Tuning a nanobody against oxaloacetate decarboxylase

The starting design is a 112-residue nanobody that sits against strands, loops and helical segments of the oxaloacetate decarboxylase alpha chain, or possibly one domain of it.

Target: MSNKVETLGPVIGAFLKYEATPLTRVAATAAKGTKAGTFVDAPLRDGKKLLALTDEDGGKVLVQPHNCVIDLSLVKAADVNAAASTGGNLEGLKKDGDPYGIVYQGTPQA

Starting nanobody: EVQLVESGGGLVQAGGSLRLSCVASGITVELNFMAWYRQPPGNERDWVATIHEGRTFYADSVKGRFTVSRDNAKNTLYLQMNSLEPEDTATYYCWDGGNPIWGQGTLVTVSS

Predicted starting complex, target first:
């Protein structure tokens, strides 16, 4: 860990409000330049997407695939709509998370 | 083997209250990420409330009216539902995140 204090706490805490355990966090493949608060592919989730908790570094972002509460208040509504596997809306995204204990809360930004 | 058995559902008038119970076996309710979901007739299952290690979270539609809690000695999860509205009519399910499984559900019908 360098002396960069901004790394995991403030950015992750902006989106990840609670998790059962950090032991289930996963580094997911992401395109260069992917920003925290956008959605990335999660192949082991039947094509469903997960929220990037960090900016891309080395081709990876951090995600929490299990048992967590995600705040969407800093996430763009268009990104929520695009990420939903069905419905193209927040309700569809919430349904995507249900089998994995991923709870989405908050109102996405217009 | 993990089993979740919901109970306490029934018919209640709008404005009334009910307490749902979920008796668990094969897991320890105190330690697990536990939740309540509900499925309104003809609709998909919706998240209601989550509890883990004393932290609780609620869907906006139930916040202030519903309280999730547990009795660790009885290995039981509760959902206290107050100020019930017809829109709360649904089958309510207990959910365990340690082994992602659903209970059998208990029907709540809120009449206007």
């Amino acid at each position: 860990m360098s002396n960069k204090v901004e790394t995991l706490g403030p950015v992750i805490g902006a989106f990840l409000k609670y998790e059962a355990t950090p032991l289930t966090r996963v580094a997911a493949t992401a395109a260069k330049g992917t920003k925290a608060g956008t959605f990335v592919d999660a192949p082991l989730r039947d094509g469903k997407k997960l929220l990037a908790l960090t900016d891309e570094d080395g081709g990876k972002v951090l995600v929490q695939p299990h048992n967590c509460v995600i705040d969407l208040s800093l996430v763009k509504a268009a990104d929520v709509n695009a990420a939903a596997s069905t419905g193209g809306n927040l309700e569809g995204l919430k349904k995507d998370g249900d089998p994995y204990g991923i709870v989405y809360q908050g109102t996405p930004q217009a | 083997e993990v089993q979740l058995v919901e109970s306490g559902g029934g018919l209640v008038q709008a404005g009334g209250s009910l307490r749902l119970s979920c008796v668990a076996s094969g897991i320890t309710v105190e330690l697990n990420f536990m939740a309540w979901y509900r499925q309104p007739p003809g609709n998909e299952r919706d998240w209601v409330a989550t509890i883990h290690e004393g932290r609780t979270f609620y869907a906006d539609s139930v916040k202030g009216r519903f309280t999730v809690s547990r009795d660790n000695a009885k290995n039981t999860l509760y959902l206290q539902m107050n100020s019930l509205e017809p829109e709360d009519t649904a089958t309510y399910y207990c959910w365990d995140g340690g082994n992602p499984i659903w209970g059998q559900g208990t029907l709540v019908t809120v009449s206007s």

Numbering runs sequentially along each chain, without an antibody scheme. All structures are predictions, and each effect on binding is computed from them rather than measured.

The nanobody's F33 in CDR1, and H52, R55 and F57 in CDR2, gather around target Y18. Its Y58 and G97 make backbone hydrogen bonds to target Q105 and N67, respectively, while W95 in CDR3 lies against target Y100 and G101. Framework residues Y37, E44 and W47 meet target D98, K95, V103 and Q105. Each round alters the current lead, initially this design.

What does F33N do in CDR1? Predicted affinity is lower. The phenylalanine rests against target Y18, A20 and N67, and the variant cannot be placed reliably. A small, polar amide probably covers this patch less well than a ring.

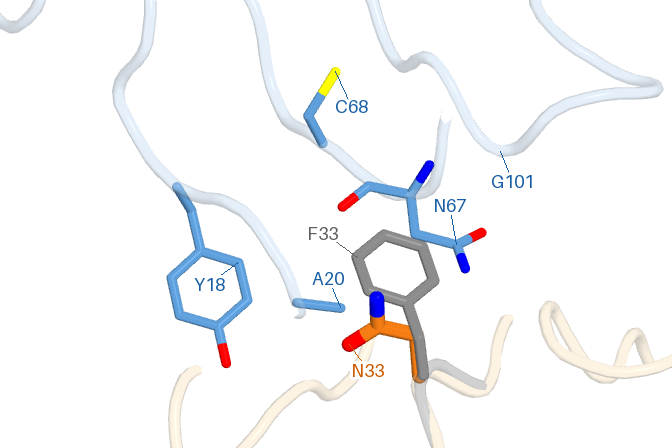
F33N laid onto the earlier pose near target Y18, A20 and N67, with the old side chain gray, the new one orange and target residues blue. Throughout, dashed lines are the polar contacts of just the one model drawn; the text goes by what most predictions agree on, which may be fewer bonds.

How does F57Y fare in CDR2? It brings a predicted loss. F57 lies against target Y18 and V69, whereas the tyrosine variant has an uncertain binding position. The added hydroxyl may be hard to accommodate beside these largely nonpolar surfaces.

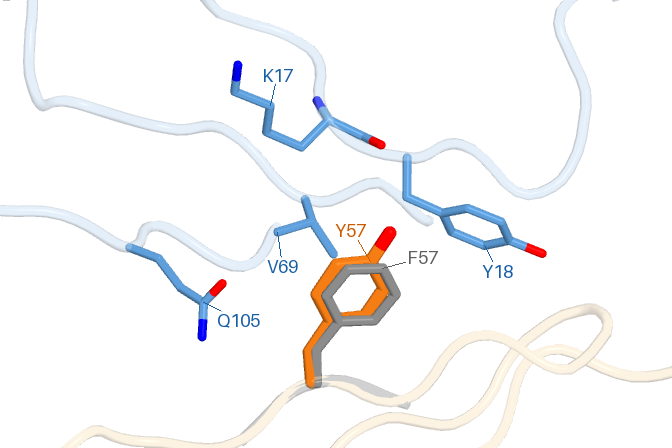
F57Y overlaid on the earlier pose beside target Y18 and V69.

What follows from combining H52Y, R55K and G97F? Predicted binding is reduced. The trio alters two nanobody contacts with target Y18 and the glycine bonded to target N67. No dependable pose emerges, and the loss cannot be assigned to one substitution.

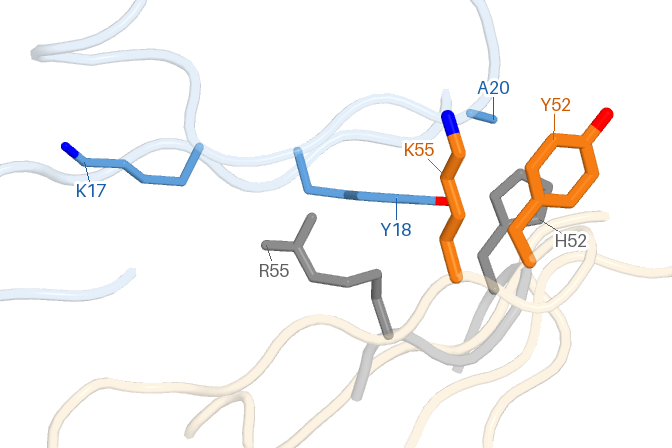
H52Y and R55K near target K17, Y18 and A20.

Does Y58N in CDR2 matter? It is expected to hurt, and the variant's placement is unclear. Y58 makes a backbone hydrogen bond to target Q105, which asparagine could in principle keep. The ring may instead support the nanobody's local shape.

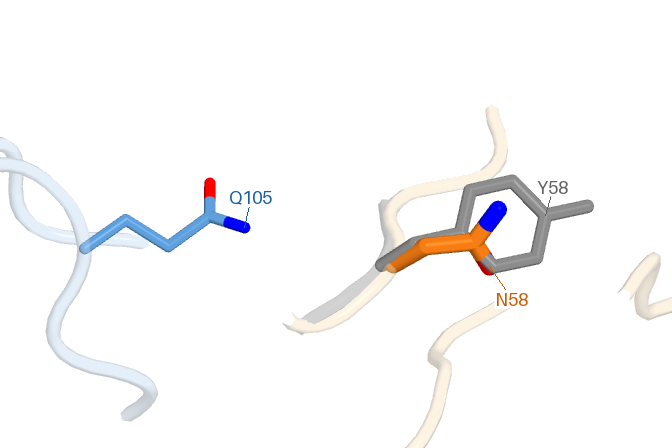
Y58N superimposed on the earlier pose beside target Q105.

What about R55G in CDR2? Predicted affinity falls, with no trustworthy model of the complex. R55 leans on target Y18. Glycine has no side chain to offer that ring, and may also loosen the loop.

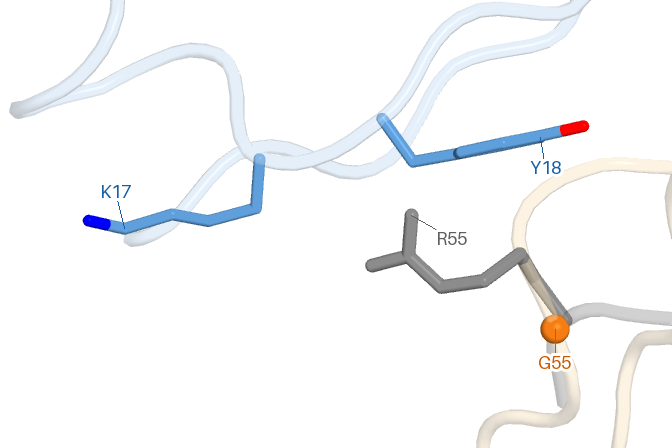
R55G laid onto the earlier pose near target K17 and Y18.

How does the charge reversal E53R in CDR2 turn out? It gives a predicted gain and becomes the current lead. Both glutamate and arginine only graze target Y18, and the nanobody's W47 loses its contact with target Q105. The contacts do not explain the gain, though longer-range electrostatics could contribute.

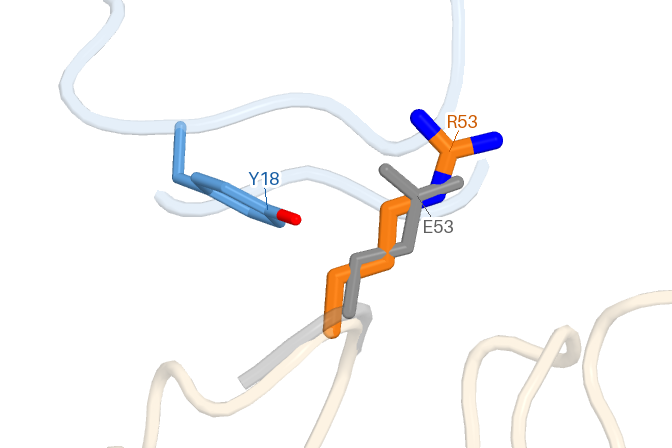
E53R beside target Y18.

What happens with H52A, F57M and G97H together? Predicted affinity is far lower, and the pose becomes unreliable. The nanobody gives up two rings that meet target Y18, including the hydrogen-bonding histidine, and adds bulk near target N67. Any of these could contribute.

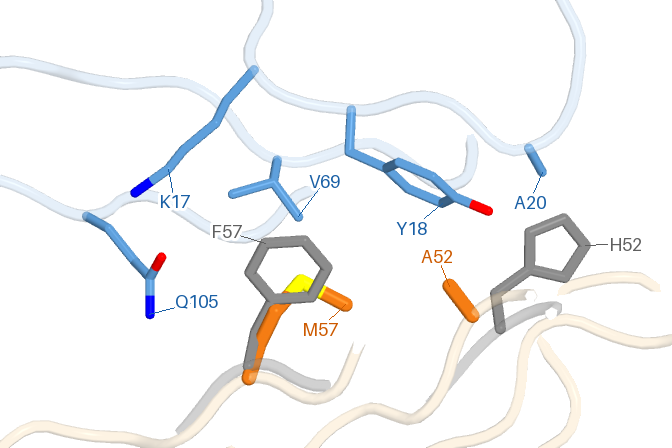
H52A and F57M overlaid on the earlier pose near target Y18, A20 and V69.

And the combination of F33L, R55K and F57Y? The predicted loss is large. All three original side chains touch target Y18, and the variant finds no convincing placement. F57Y is unfavorable alone, but the shares of the other two are unknown.

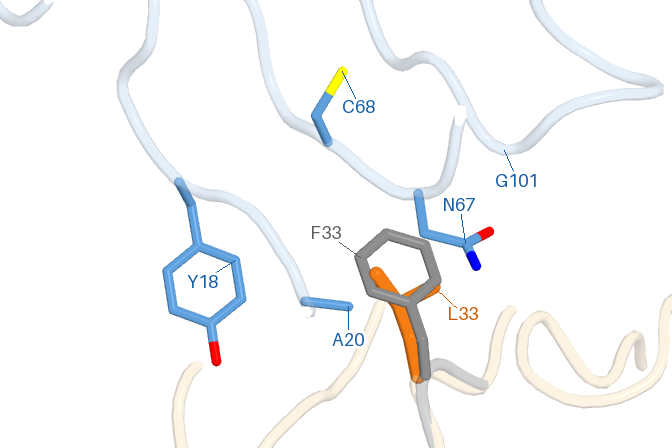
F33L superimposed on the earlier pose near target Y18, A20 and N67.

What does R55H do? Predicted binding is improved, and the current lead now carries it alongside E53R. Histidine lies against target Y18, as arginine does. Both offer a flat group that glycine lacks, which may suit a tyrosine neighbor, but the contacts do not show why histidine comes out ahead.

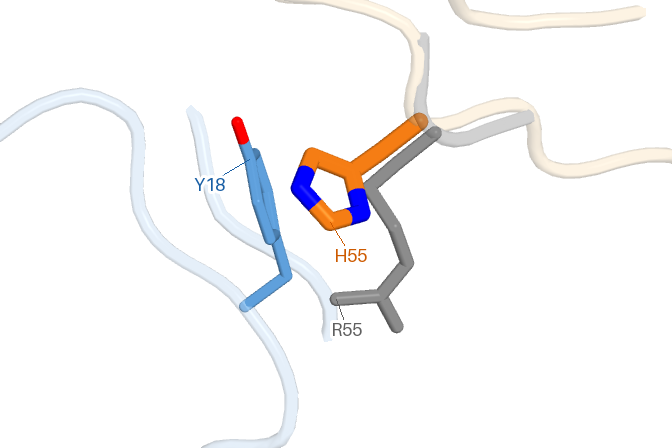
R55H next to target Y18.

Where does F57L leave the design? Predicted affinity drops sharply. The phenylalanine's fit against target Y18 and V69 gives way to an uncertain pose. Leucine is hydrophobic too, so the site probably needs a particular size and shape as well.

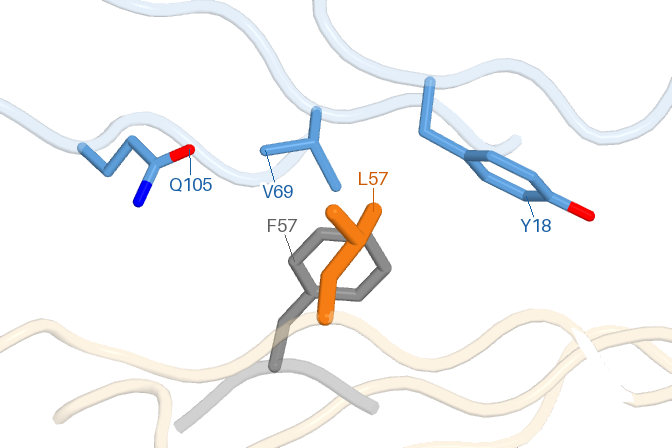
F57L near target Y18, V69 and Q105.

How does F57M compare with the current lead? It is expected to hurt greatly, again with no reliable placement. Methionine is flexible but lacks a flat face for target Y18 and V69. Together with the tyrosine and leucine results, this suggests a preference for an unmodified phenyl ring.

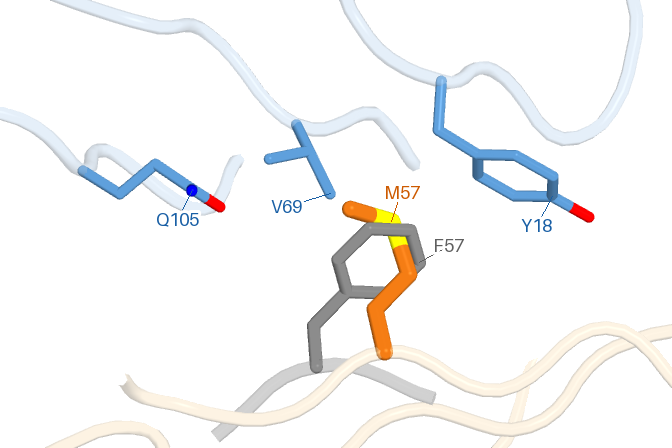
F57M beside target Y18, V69 and Q105.

What comes of F33H, H52Y and G97S as a set? Predicted binding is greatly reduced. In the current lead, F33 reaches target G101 as well as Y18, A20 and N67, while H52 and G97 supply hydrogen bonds. The variant's pose is unresolved, and the three effects cannot be separated.

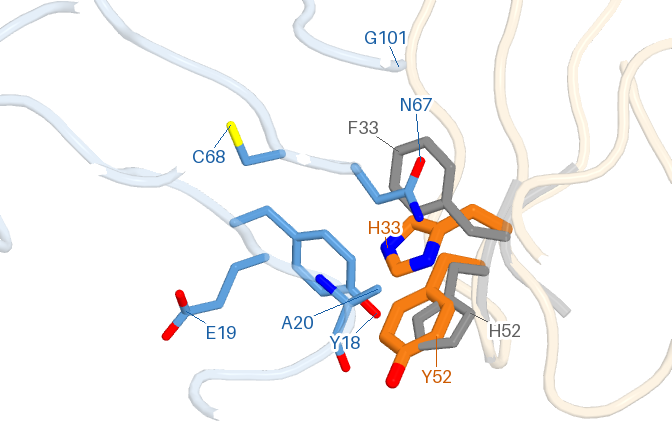
F33H and H52Y laid onto the earlier pose near target Y18, A20 and N67.

What does H52Y do by itself? It causes a large predicted loss, with no credible pose. H52 makes two hydrogen bonds to target Y18, one involving backbone, and fits against Y18 and A20. Tyrosine is longer and lacks the ring nitrogens, so it probably cannot reproduce that geometry.

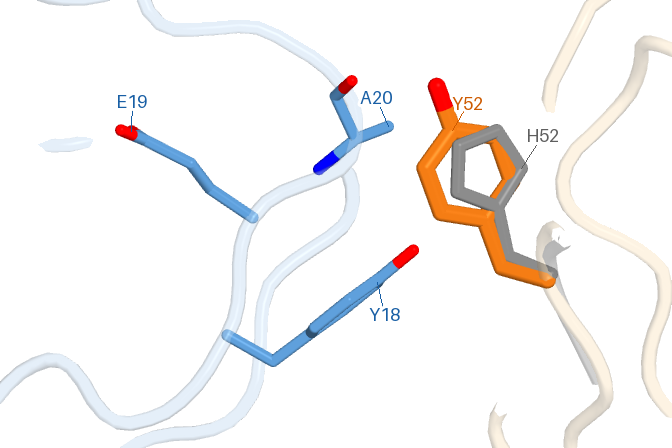
H52Y overlaid on the earlier pose near target Y18, E19 and A20.

How do F33D, R53K and Y58A fare together? Predicted affinity is much lower, and the complex is poorly defined. The set puts a charge where F33 covers target Y18 and A20, alters a marginal contact with Y18 and trims the residue bonded to target Q105. Losing two rings is a plausible cause, though neither change is isolated.

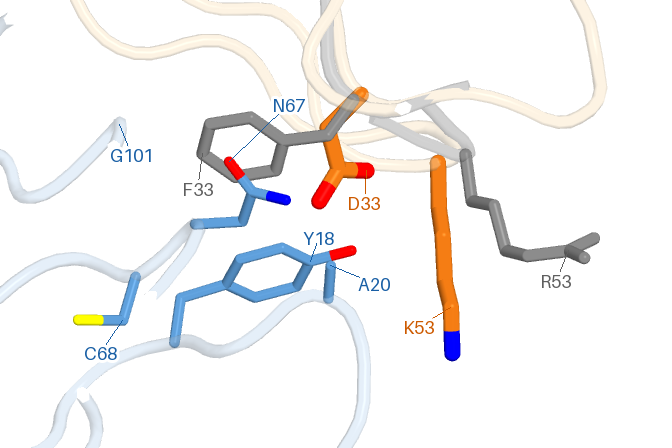
F33D and R53K superimposed on the earlier pose near target Y18, A20 and N67.

What is the effect of G97N in CDR3? Predicted binding is strongly reduced. Asparagine hydrogen-bonds to target N67 and touches target G101, but glycine's backbone bond to N67 is gone, and the nanobody's W95 loses G101. The new side chain may disturb a close fit, so added contacts need not mean a better interface.

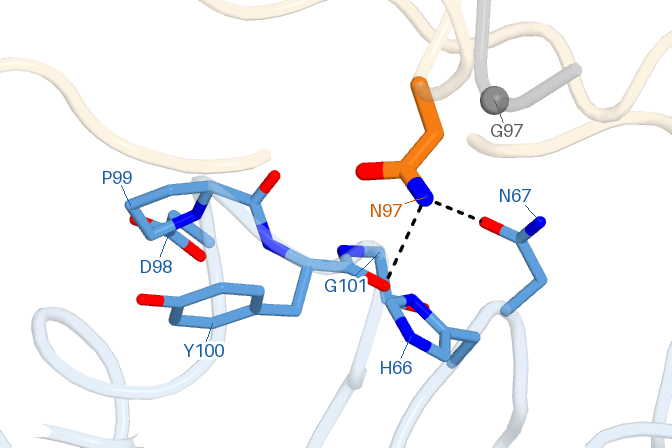
G97N near target N67, Y100 and G101.

What about P100R, also in CDR3? Predicted affinity is higher, and the substitution joins the current lead. Proline merely brushes target P99, whereas arginine lies against target Y100. Its long chain and flat, charged tip suit an aromatic neighbor, which probably accounts for the gain.

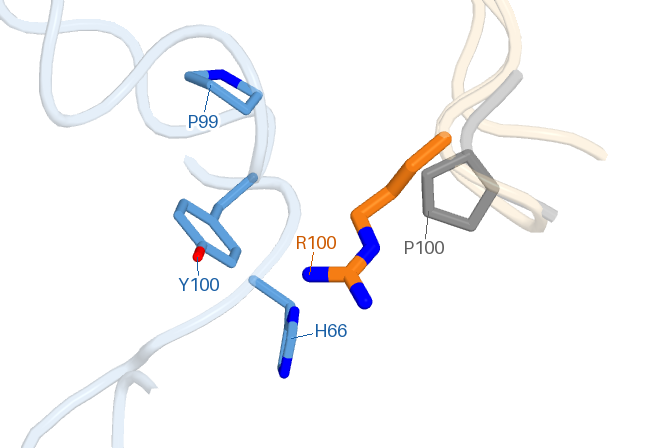
P100R near target P99 and Y100.

How does the combination of H55R, T56I and G98N turn out? It is expected to help, and all three are carried forward. The restored R55 rests on target Y18, as histidine does. Nanobody position 56 has no persistent target contact before or after, and position 98 still only skims target N67. These contacts neither explain the gain nor single out a substitution.

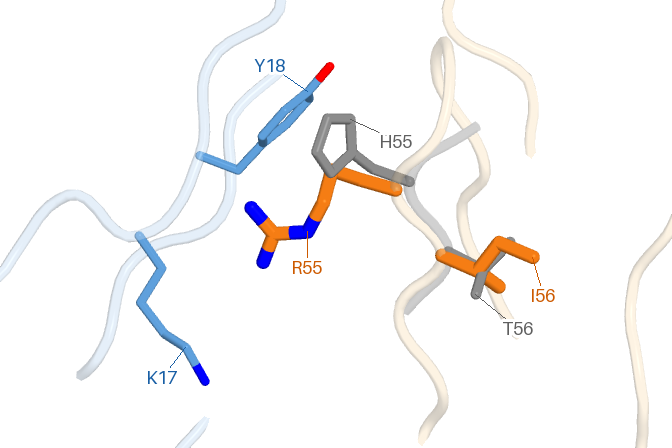
H55R and T56I near target K17 and Y18.

What does F33N do in this altered background? The predicted loss is large. F33 spans target Y18, A20, N67 and G101, and with asparagine the placement is again uncertain. The changes elsewhere do not appear to replace what the ring provides.

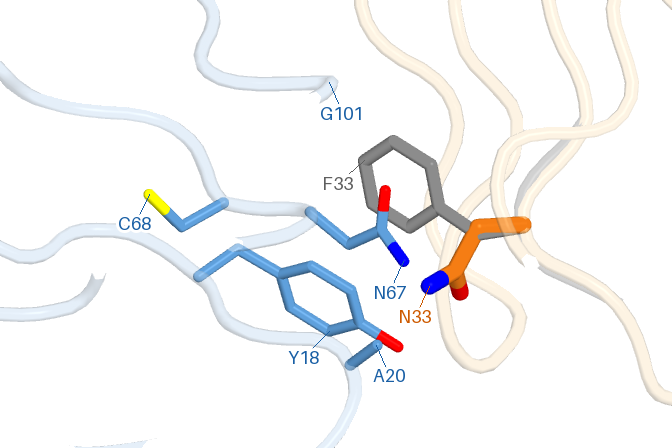
F33N laid onto the earlier pose near target Y18, A20, N67 and G101.

The best design overall carries E53R, T56I, G98N and P100R, with position 55 back at arginine. Its predicted binding is far better than at the start, and its interface is modelled with confidence.

Final nanobody: EVQLVESGGGLVQAGGSLRLSCVASGITVELNFMAWYRQPPGNERDWVATIHRGRIFYADSVKGRFTVSRDNAKNTLYLQMNSLEPEDTATYYCWDGNNRIWGQGTLVTVSS

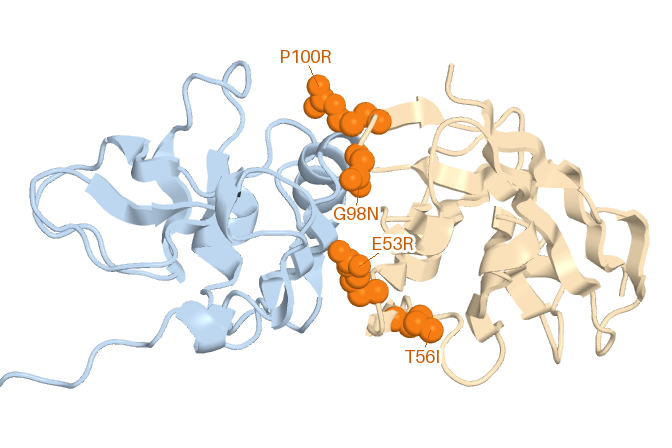
The whole final complex, with the target pale blue, the nanobody pale orange and side chains that differ from the start as orange spheres.

The predictions favor a binder that surrounds target Y18. That means phenylalanine at nanobody position 33, also covering target A20, N67 and G101, a hydrogen-bonding histidine at 52, and phenylalanine at 57, also meeting target V69. Position 55 accepts arginine or histidine. Tyrosine at 58 and glycine at 97 hold backbone bonds to target Q105 and N67.

Around this core, the predictions favor arginine at nanobody position 100, against target Y100, and at 53, for less clear reasons. I56 and N98 have support only as part of a combination. The nanobody's Y37, W47 and W95 meet target D98, V103 and G101, while E44, R45 and D46 engage target K95. None of these six is varied, so their preferences remain open.

The predictions disfavor asparagine at nanobody positions 33, 58 and 97, tyrosine at 52, glycine at 55, and even conservative replacements for F57. This target appears to want its central rings and hydrogen bonds preserved, with room for change mainly at the edges.